Student: Which surface of the target, a Stage 0 sporulation protein A homolog from Acetobacterium, does this antibody Fv cover?
The target sequence is: MNNQIACYIADDSSLIRKIMSGICDEMGLSVLAEYENGDSMYESLTMLERTSPDVIFLDINMPGRSGKDLLDLLLDLNPEFIIIIVSSVDDTLLIKECLELGASNFIHKNTGKNAMKEIITTTLKNNGLV
The starting Fv is: VH: QVQLVQSGAEVKKPGSSVKVSCKASGGTLSRAVISWVRQAPGQGLEWMGSILVMEDKTNYAQKFQGRVTITADESTSTAYMELSSLRSEDTAVYYCARLEFMAFAHWGQGTLVTVSS VL: DIQMTQSPSSVSASVGDRVTITCRASQGIRRRLNWYQQKPGKAPKLLIYAAKRLQSGVPSRFSGSGSGTDFTLTISSLQPEDFATYYCQQVLIRYTFGQGTKVEIK

Predicted complex (target, then binder):
């Protein structure tokens, strides 16, 4: 197995998934799977039919299970997951709640690509992956 | 706090099937993942498959694909493992286990299945 | 599938000894590795998950280390209740156990 950082992307917007996947490709991160909803991602992570990720990009505004509930479930499943919240809404309360639950960082969906790369790079460095 | 209680030992003939139950107590949740692991006498541990109980979604080890069926009844908090076309090599203790922290944190007491003529 | 190889197959030791068991993965698994203890006639018991995290209720004389392909379980001062078989398990993709290491009385 190569040492490439493995990622999952969970977002119901195909445009956002494409943008995030493109950023990951440019940064040399391996996107192993993409999900339109959180429950299908959680199922995949618990069944291990596919290699588990290092990093999860998580849209907390997906339909279905609340993103905060999912964040909590993911960290209970594996506290070493590096979870970066991706949201279309600038919500100070939401950011605070996600950080308190253990999210590693937060990206607004309207952030420019270079700024997204900086946030991702900082997050990886702070968690000892780069 | 979480306890897994399995059905009793069984003696089976080659070619038959066995169905072992695993009942959870102490707060089984809809997100539980139950796995089945067997151990032949004097041998190591061998994962057979897993089920995400709420979704009725399974993943089986390739070795057992086609012979093992894992099911669950959320209303009774019970998972089941059925192994068909039994052979003498299937003589083993069969364990259920509950996934937590990506590890098998809670185990049933084991069920001895003996396959003999 | 990822294969897990433990060394040694068995070790003879005395109460108070430091015991080290190794586990090697056939490919990199980062820290996706667990350790279990099993006594005769009993179900396995989780000792360590994520390579080094101690499960609740497990004595601090147990420790785990490693990342990638090479992992170690250490018992700093062996106690009478520690004579058992120890298994590693990878959880990067599916679930694969090592073949076991028996720790027995010298």
């Amino acid at each position: 197995m190569n040492n490439q950082i493995a990622c999952y992307i969970a977002d119901d917007s195909s445009l956002i998934r494409k943008i995030m996947s493109g950023i990951c490709d440019e940064m040399g991160l391996s996107v192993l799977a993409e999900y339109e909803n959180g429950d299908s991602m959680y199922e995949s992570l618990t069944m291990l039919e596919r290699t588990s990720p290092d990093v999860i990009f998580l849209d907390i505004n997906m339909p279905g299970r609340s993103g905060k509930d999912l964040l909590d479930l993911l960290l209970d499943l594996n506290p070493e997951f590096i979870i970066i919240i991706v949201s279309s809404v600038d919500d100070t309360l939401l950011i605070k709640e996600c950080l308190e639950l253990g999210a590693s960082n937060f990206i607004h969906k309207n952030t420019g690509k270079n700024a997204m790369k900086e946030i991702i790079t900082t997050t990886l460095k702070n968690n000892g992956l780069v | 706090q979480v306890q897994l209680v399995q059905s009793g030992a069984e003696v089976k003939k080659p070619g038959s099937s066995v169905k072992v139950s695993c009942k959870a107590s102490g707060g089984t949740l809809s997100r539980a993942v139950i796995s089945w692991v067997r151990q032949a006498p004097g041998q190591g541990l061998e994962w057979m498959g897993s089920i995400l109980v709420m979704e009725d979604k399974t993943n089986y080890a390739q070795k057992f694909q086609g012979r093992v069926t894992i099911t669950a009844d959320e209303s009774t908090s019970t998972a089941y493992m059925e192994l068909s076309s039994l052979r003498s090599e299937d003589t083993a203790v069969y364990y259920c286990a509950r996934l937590e922290f990506m590890a098998f944190a809670h185990w049933g007491q084991g069920t001895l299945v003996t396959v003999s003529s | 599938d990822i294969q897990m190889t433990q060394s040694p197959s068995s070790v003879s030791a005395s109460v108070g000894d430091r015991v080290t068991i190794t586990c090697r993965a056939s490919q990199g698994i980062r820290r996706r590795l667990n350790w279990y203890q099993q006594k005769p006639g009993k179900a396995p018991k989780l000792l360590i998950y994520a390579a080094k995290r101690l499960q609740s209720g497990v004595p601090s004389r147990f420790s785990g280390s490693g990342s990638g392909t090479d992992f170690t379980l250490t018992i700093s001062s062996l106690q009478p209740e520690d004579f058992a078989t120890y298994y590693c398990q990878q959880v990067l993709i599916r679930y694969t156990f090592g073949q076991g290491t028996k720790v027995e009385i010298k």

Tutor: It covers parts of two helices and the loops that follow them, including the stretches from E43 to D54 and from D76 to E80. Numbering is sequential along each chain; HC and LC mark the antibody's heavy and light chains, and residues without a chain label are the target's. All complexes here are models, and the binding outcomes are predicted from them, not measured.

Student: With the starting design as the template, what does HC L52V do in CDR-H2?

Tutor: Predicted affinity decreases sharply. The leucine rests against E43 and M47, while the valine variant has no reliable placement on the target. The shorter side chain may fail to reach that helix.

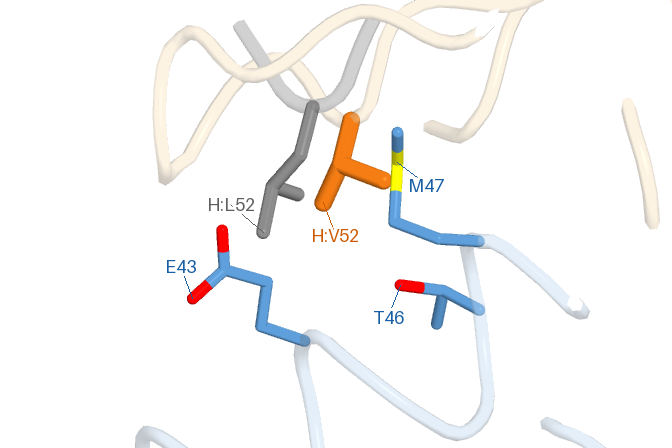
HC L52V is shown near E43, T46 and M47, with the old side chain gray, the new one orange and target residues blue. These views use one predicted model apiece and draw its polar contacts as dashes; the text counts only contacts that most of the models share.

Student: And HC R31F, in CDR-H1?

Tutor: It is far inferior by the score. The arginine only grazes Y42 and L73, yet with phenylalanine the binding mode becomes uncertain. Such light contacts do not explain the loss.

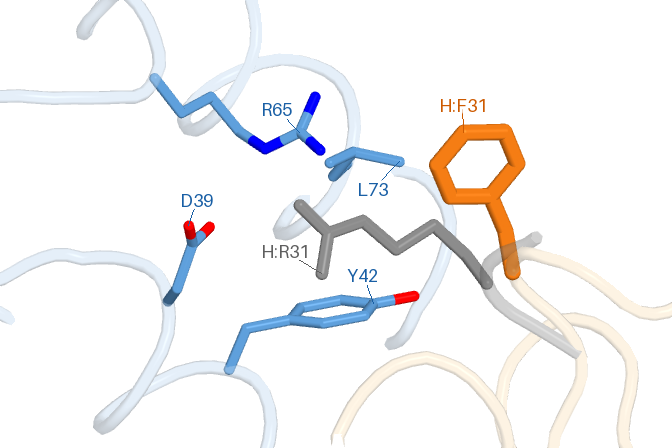
HC R31F is overlaid on the template's pose near D39, Y42, R65 and L73.

Student: What about LC R53Y, in CDR-L2?

Tutor: This is predicted to diminish binding. The arginine lies against P79 and forms a salt bridge with E80. The variant cannot be placed with confidence, but a neutral tyrosine could not keep that charge pairing.

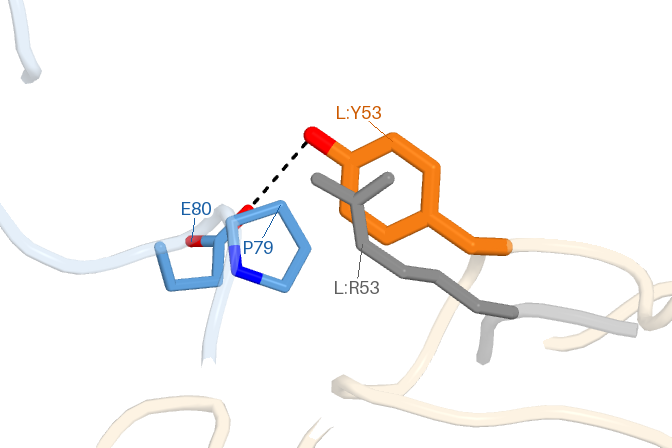
LC R53Y is shown beside P79 and E80.

Student: How does LC L92I fare in CDR-L3?

Tutor: Predicted affinity increases, and this becomes the template. Both isomers touch T51 and make a backbone hydrogen bond with S52. Elsewhere, HC F101 gains a backbone hydrogen bond with L77, while LC R53 leaves P79. The different branching may subtly reseat the antibody.

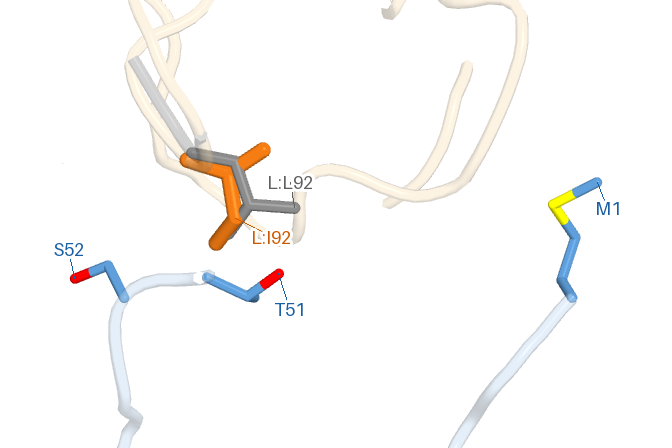
LC L92I is shown with T51 and S52.

Student: What happens with HC V33L, in CDR-H1?

Tutor: It is predicted to diminish binding greatly. Valine sits against T46, and the leucine variant yields no dependable complex. There may be no room for a longer side chain so close to the helix.

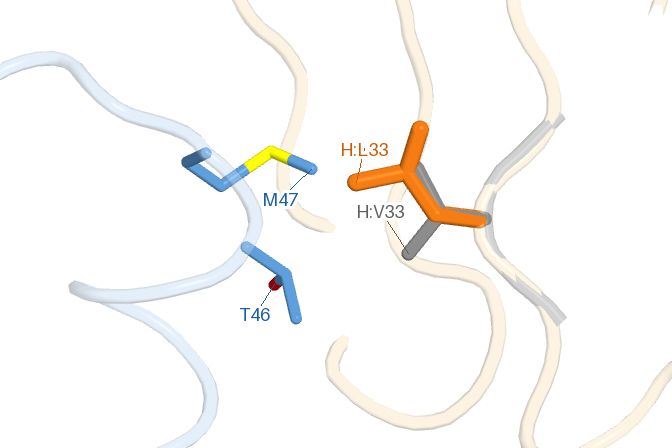
HC V33L is overlaid on the template's pose near T46 and M47.

Student: And LC R30L, in CDR-L1?

Tutor: That variant is inferior by the score. Arginine hydrogen-bonds to the S52 backbone and lies against D54, forming a salt bridge. Leucine merely brushes both, so the missing polar interactions probably account for the drop.

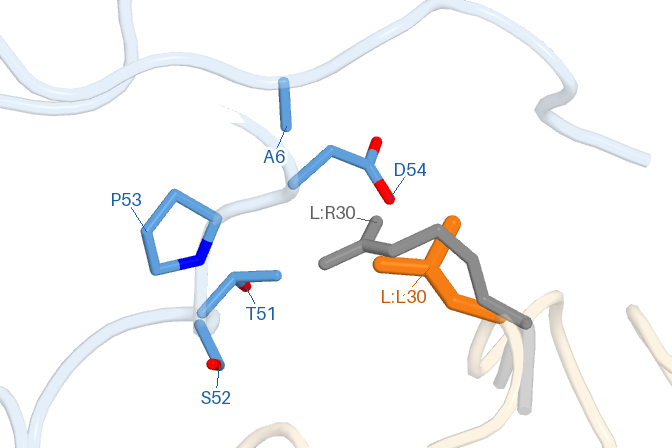
LC R30L is shown near S52, P53 and D54.

Student: What does LC V91L do in CDR-L3?

Tutor: Predicted affinity decreases steeply. Valine makes only glancing contact with L48, and leucine leaves the pose unresolved. Extra bulk might disturb the loop, though the contacts cannot establish that.

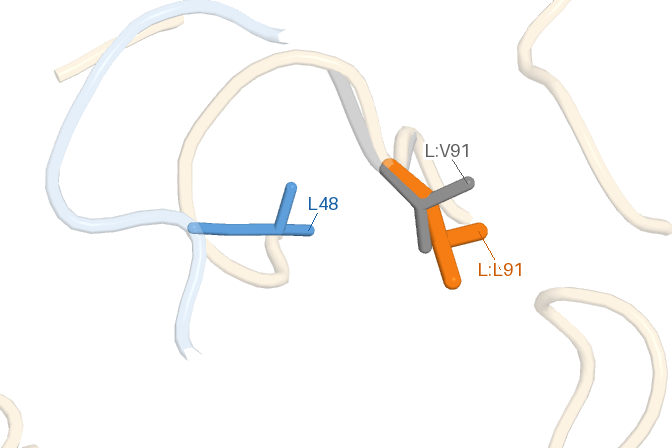
LC V91L is shown beside L48.

Student: How about LC R94G, in the same loop?

Tutor: It is predicted to boost binding and joins the template. The hydrogen bond with L48 runs backbone to backbone, so glycine keeps it, and HC K57 picks up contact with M47. Glycine's flexibility may help the loop settle against the target.

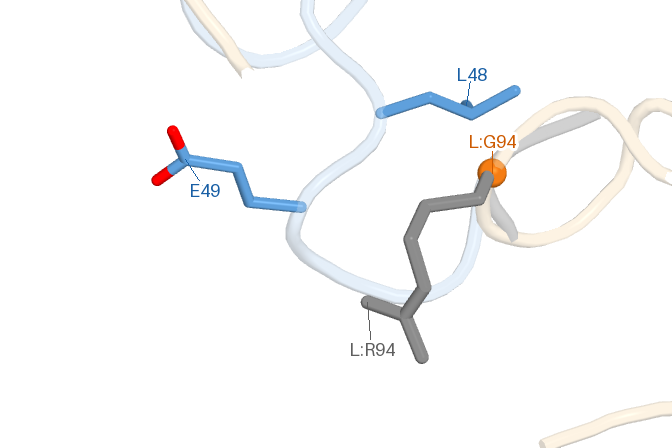
LC R94G is shown near L48 and E49.

Student: What is the result of HC M102H, in CDR-H3?

Tutor: By the score it is much inferior. Histidine keeps methionine's contacts with L48, L77 and N78 and the backbone bond with L77. It even adds contact with F81 and hydrogen bonds to N78 and the L45 backbone, although HC L52 loses touch with Y42. Burying a rigid, polar ring among leucines may cost more than those bonds repay.

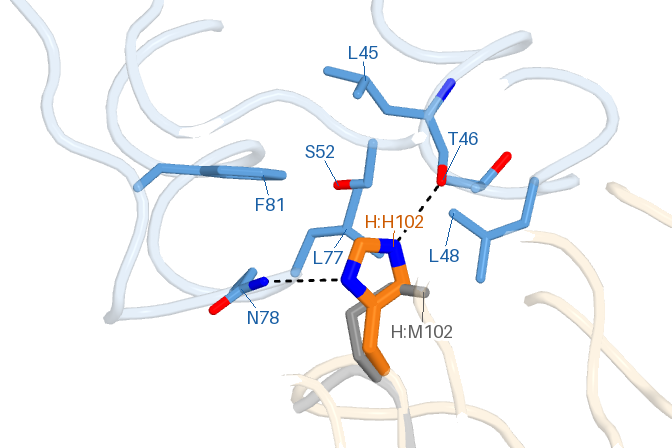
HC M102H is shown among L45, L48, L77, N78 and F81.

Student: And HC S50Y, in CDR-H2?

Tutor: Predicted affinity decreases by a wide margin. Serine just reaches M47, and no trustworthy pose emerges with tyrosine. The large ring plausibly crowds a space suited to a small residue.

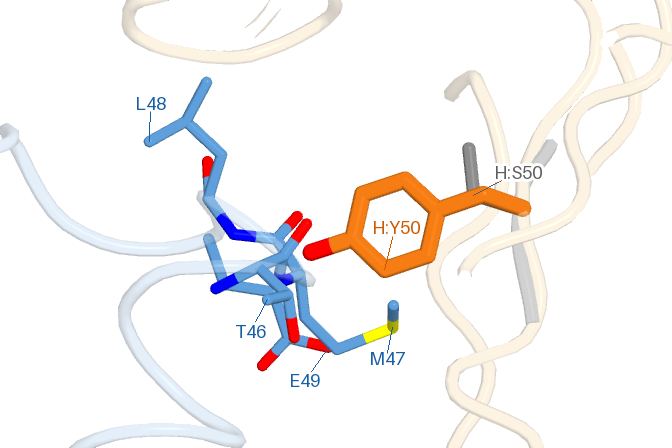
HC S50Y is overlaid on the template's pose near T46, M47, L48 and E49.

Student: Returning to CDR-L3, what about LC G94T?

Tutor: This is predicted to diminish binding severely, although the backbone bond with L48 survives. The contacts offer no explanation. Threonine branches right next to the backbone and may restrict the loop in a way that glycine and arginine do not.

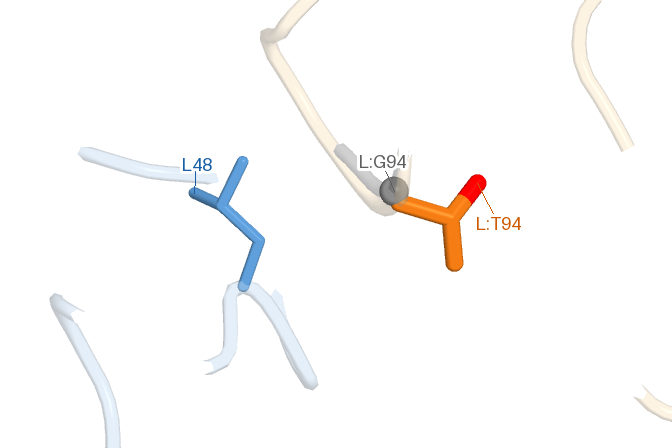
LC G94T is shown beside L48.

Student: What does LC Y95W do next door?

Tutor: It is superior by the score, so it is carried forward. Tryptophan gives up tyrosine's hydrogen bond to the T46 backbone but stays against L48, which its broader ring may cover better. HC R31 also moves away from the like-charged R65 and forms a salt bridge with D72, so the benefit need not be local.

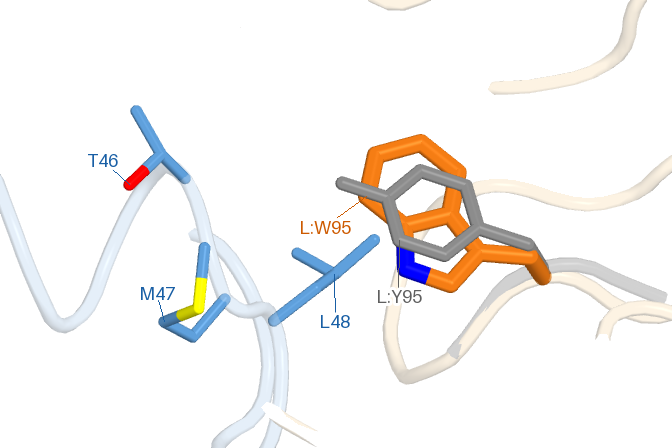
LC Y95W is shown with T46, M47 and L48.

Student: How does HC N59D fare in CDR-H2?

Tutor: Predicted affinity decreases markedly. Both residues touch M47 and E49, but aspartate lacks the amide that donates a hydrogen bond to the M47 backbone. It also puts a negative charge near E49, and both effects probably contribute.

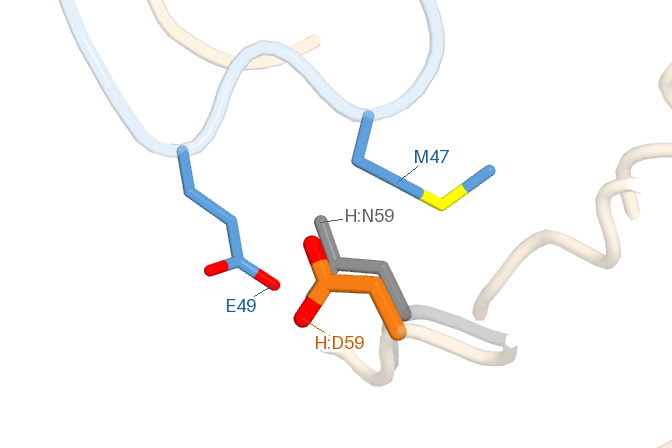
HC N59D is shown beside M47 and E49.

Student: And LC G94V?

Tutor: The variant is far inferior by the score. The L48 backbone bond persists, LC W95 gains contact with M47, and HC L99 loses contact with L77. Valine shares threonine's branching without its hydroxyl, suggesting that shape matters more than polarity here.

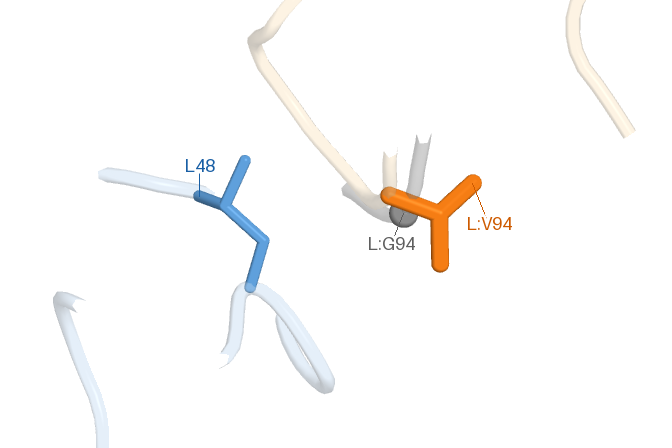
LC G94V is shown beside L48.

Student: What about LC I92V?

Tutor: It is predicted to diminish binding substantially. Valine retains the backbone bond with S52 but loses the contact with T51 that both leucine and isoleucine make. That one extra carbon appears to supply the necessary reach.

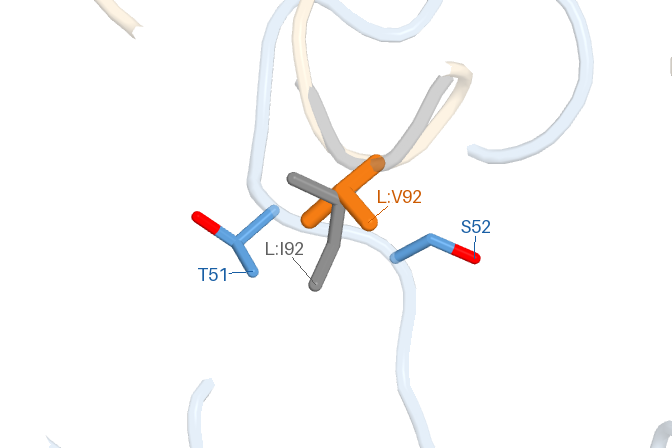
LC I92V is shown with T51 and S52.

Student: What does HC E55L do in CDR-H2?

Tutor: Predicted affinity increases, and the template takes this mutation. Glutamate sits near the like-charged D39 and E43, whereas neutral leucine rests against D39, so relief of repulsion is the likely reason. Meanwhile HC R31 switches its salt bridge from D72 to D69 and comes close to R65 again.

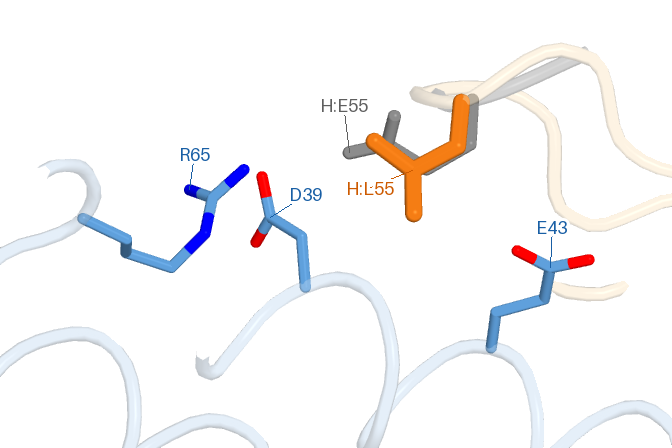
HC E55L is shown near D39, E43 and R65.

Student: Which design is best overall?

Tutor: The one combining LC L92I, LC R94G, LC Y95W and HC E55L. It is far superior to the start by the score, and its interface is modeled with confidence.
Its sequence is: VH: QVQLVQSGAEVKKPGSSVKVSCKASGGTLSRAVISWVRQAPGQGLEWMGSILVMLDKTNYAQKFQGRVTITADESTSTAYMELSSLRSEDTAVYYCARLEFMAFAHWGQGTLVTVSS VL: DIQMTQSPSSVSASVGDRVTITCRASQGIRRRLNWYQQKPGKAPKLLIYAAKRLQSGVPSRFSGSGSGTDFTLTISSLQPEDFATYYCQQVIIGWTFGQGTKVEIK

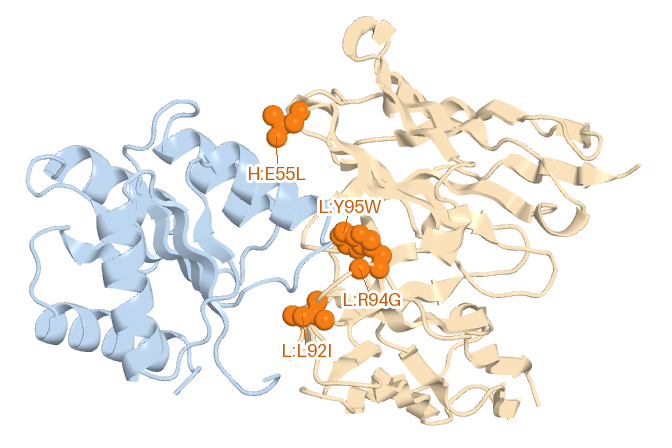
The final complex shows the target in pale blue, the antibody in pale orange and the side chains that differ from the start as orange spheres.

Student: What does this target want from a binder?

Tutor: The predictions favor a closely fitted nonpolar center, with HC M102 against L48 and L77, LC W95 against L48, HC V33 on T46, HC L52 on Y42 and E43, and LC I92 reaching T51. Backbone hydrogen bonds hold L48, S52 and L77, with flexible glycine preferred at LC 94.

Around that center, they favor arginines at LC 30 and LC 53 facing D54 and E80, and another at HC 31 near D69. HC 59 does best with a neutral hydrogen-bond donor for the M47 backbone, and HC 55 with an uncharged residue.

They disfavor negative charge near D39, E43 and E49, added bulk at HC 33, HC 50 and LC 91, and shortening at HC 52 and LC 92. Threonine or valine at LC 94 is also best avoided, as is histidine at HC 102, despite its extra contacts.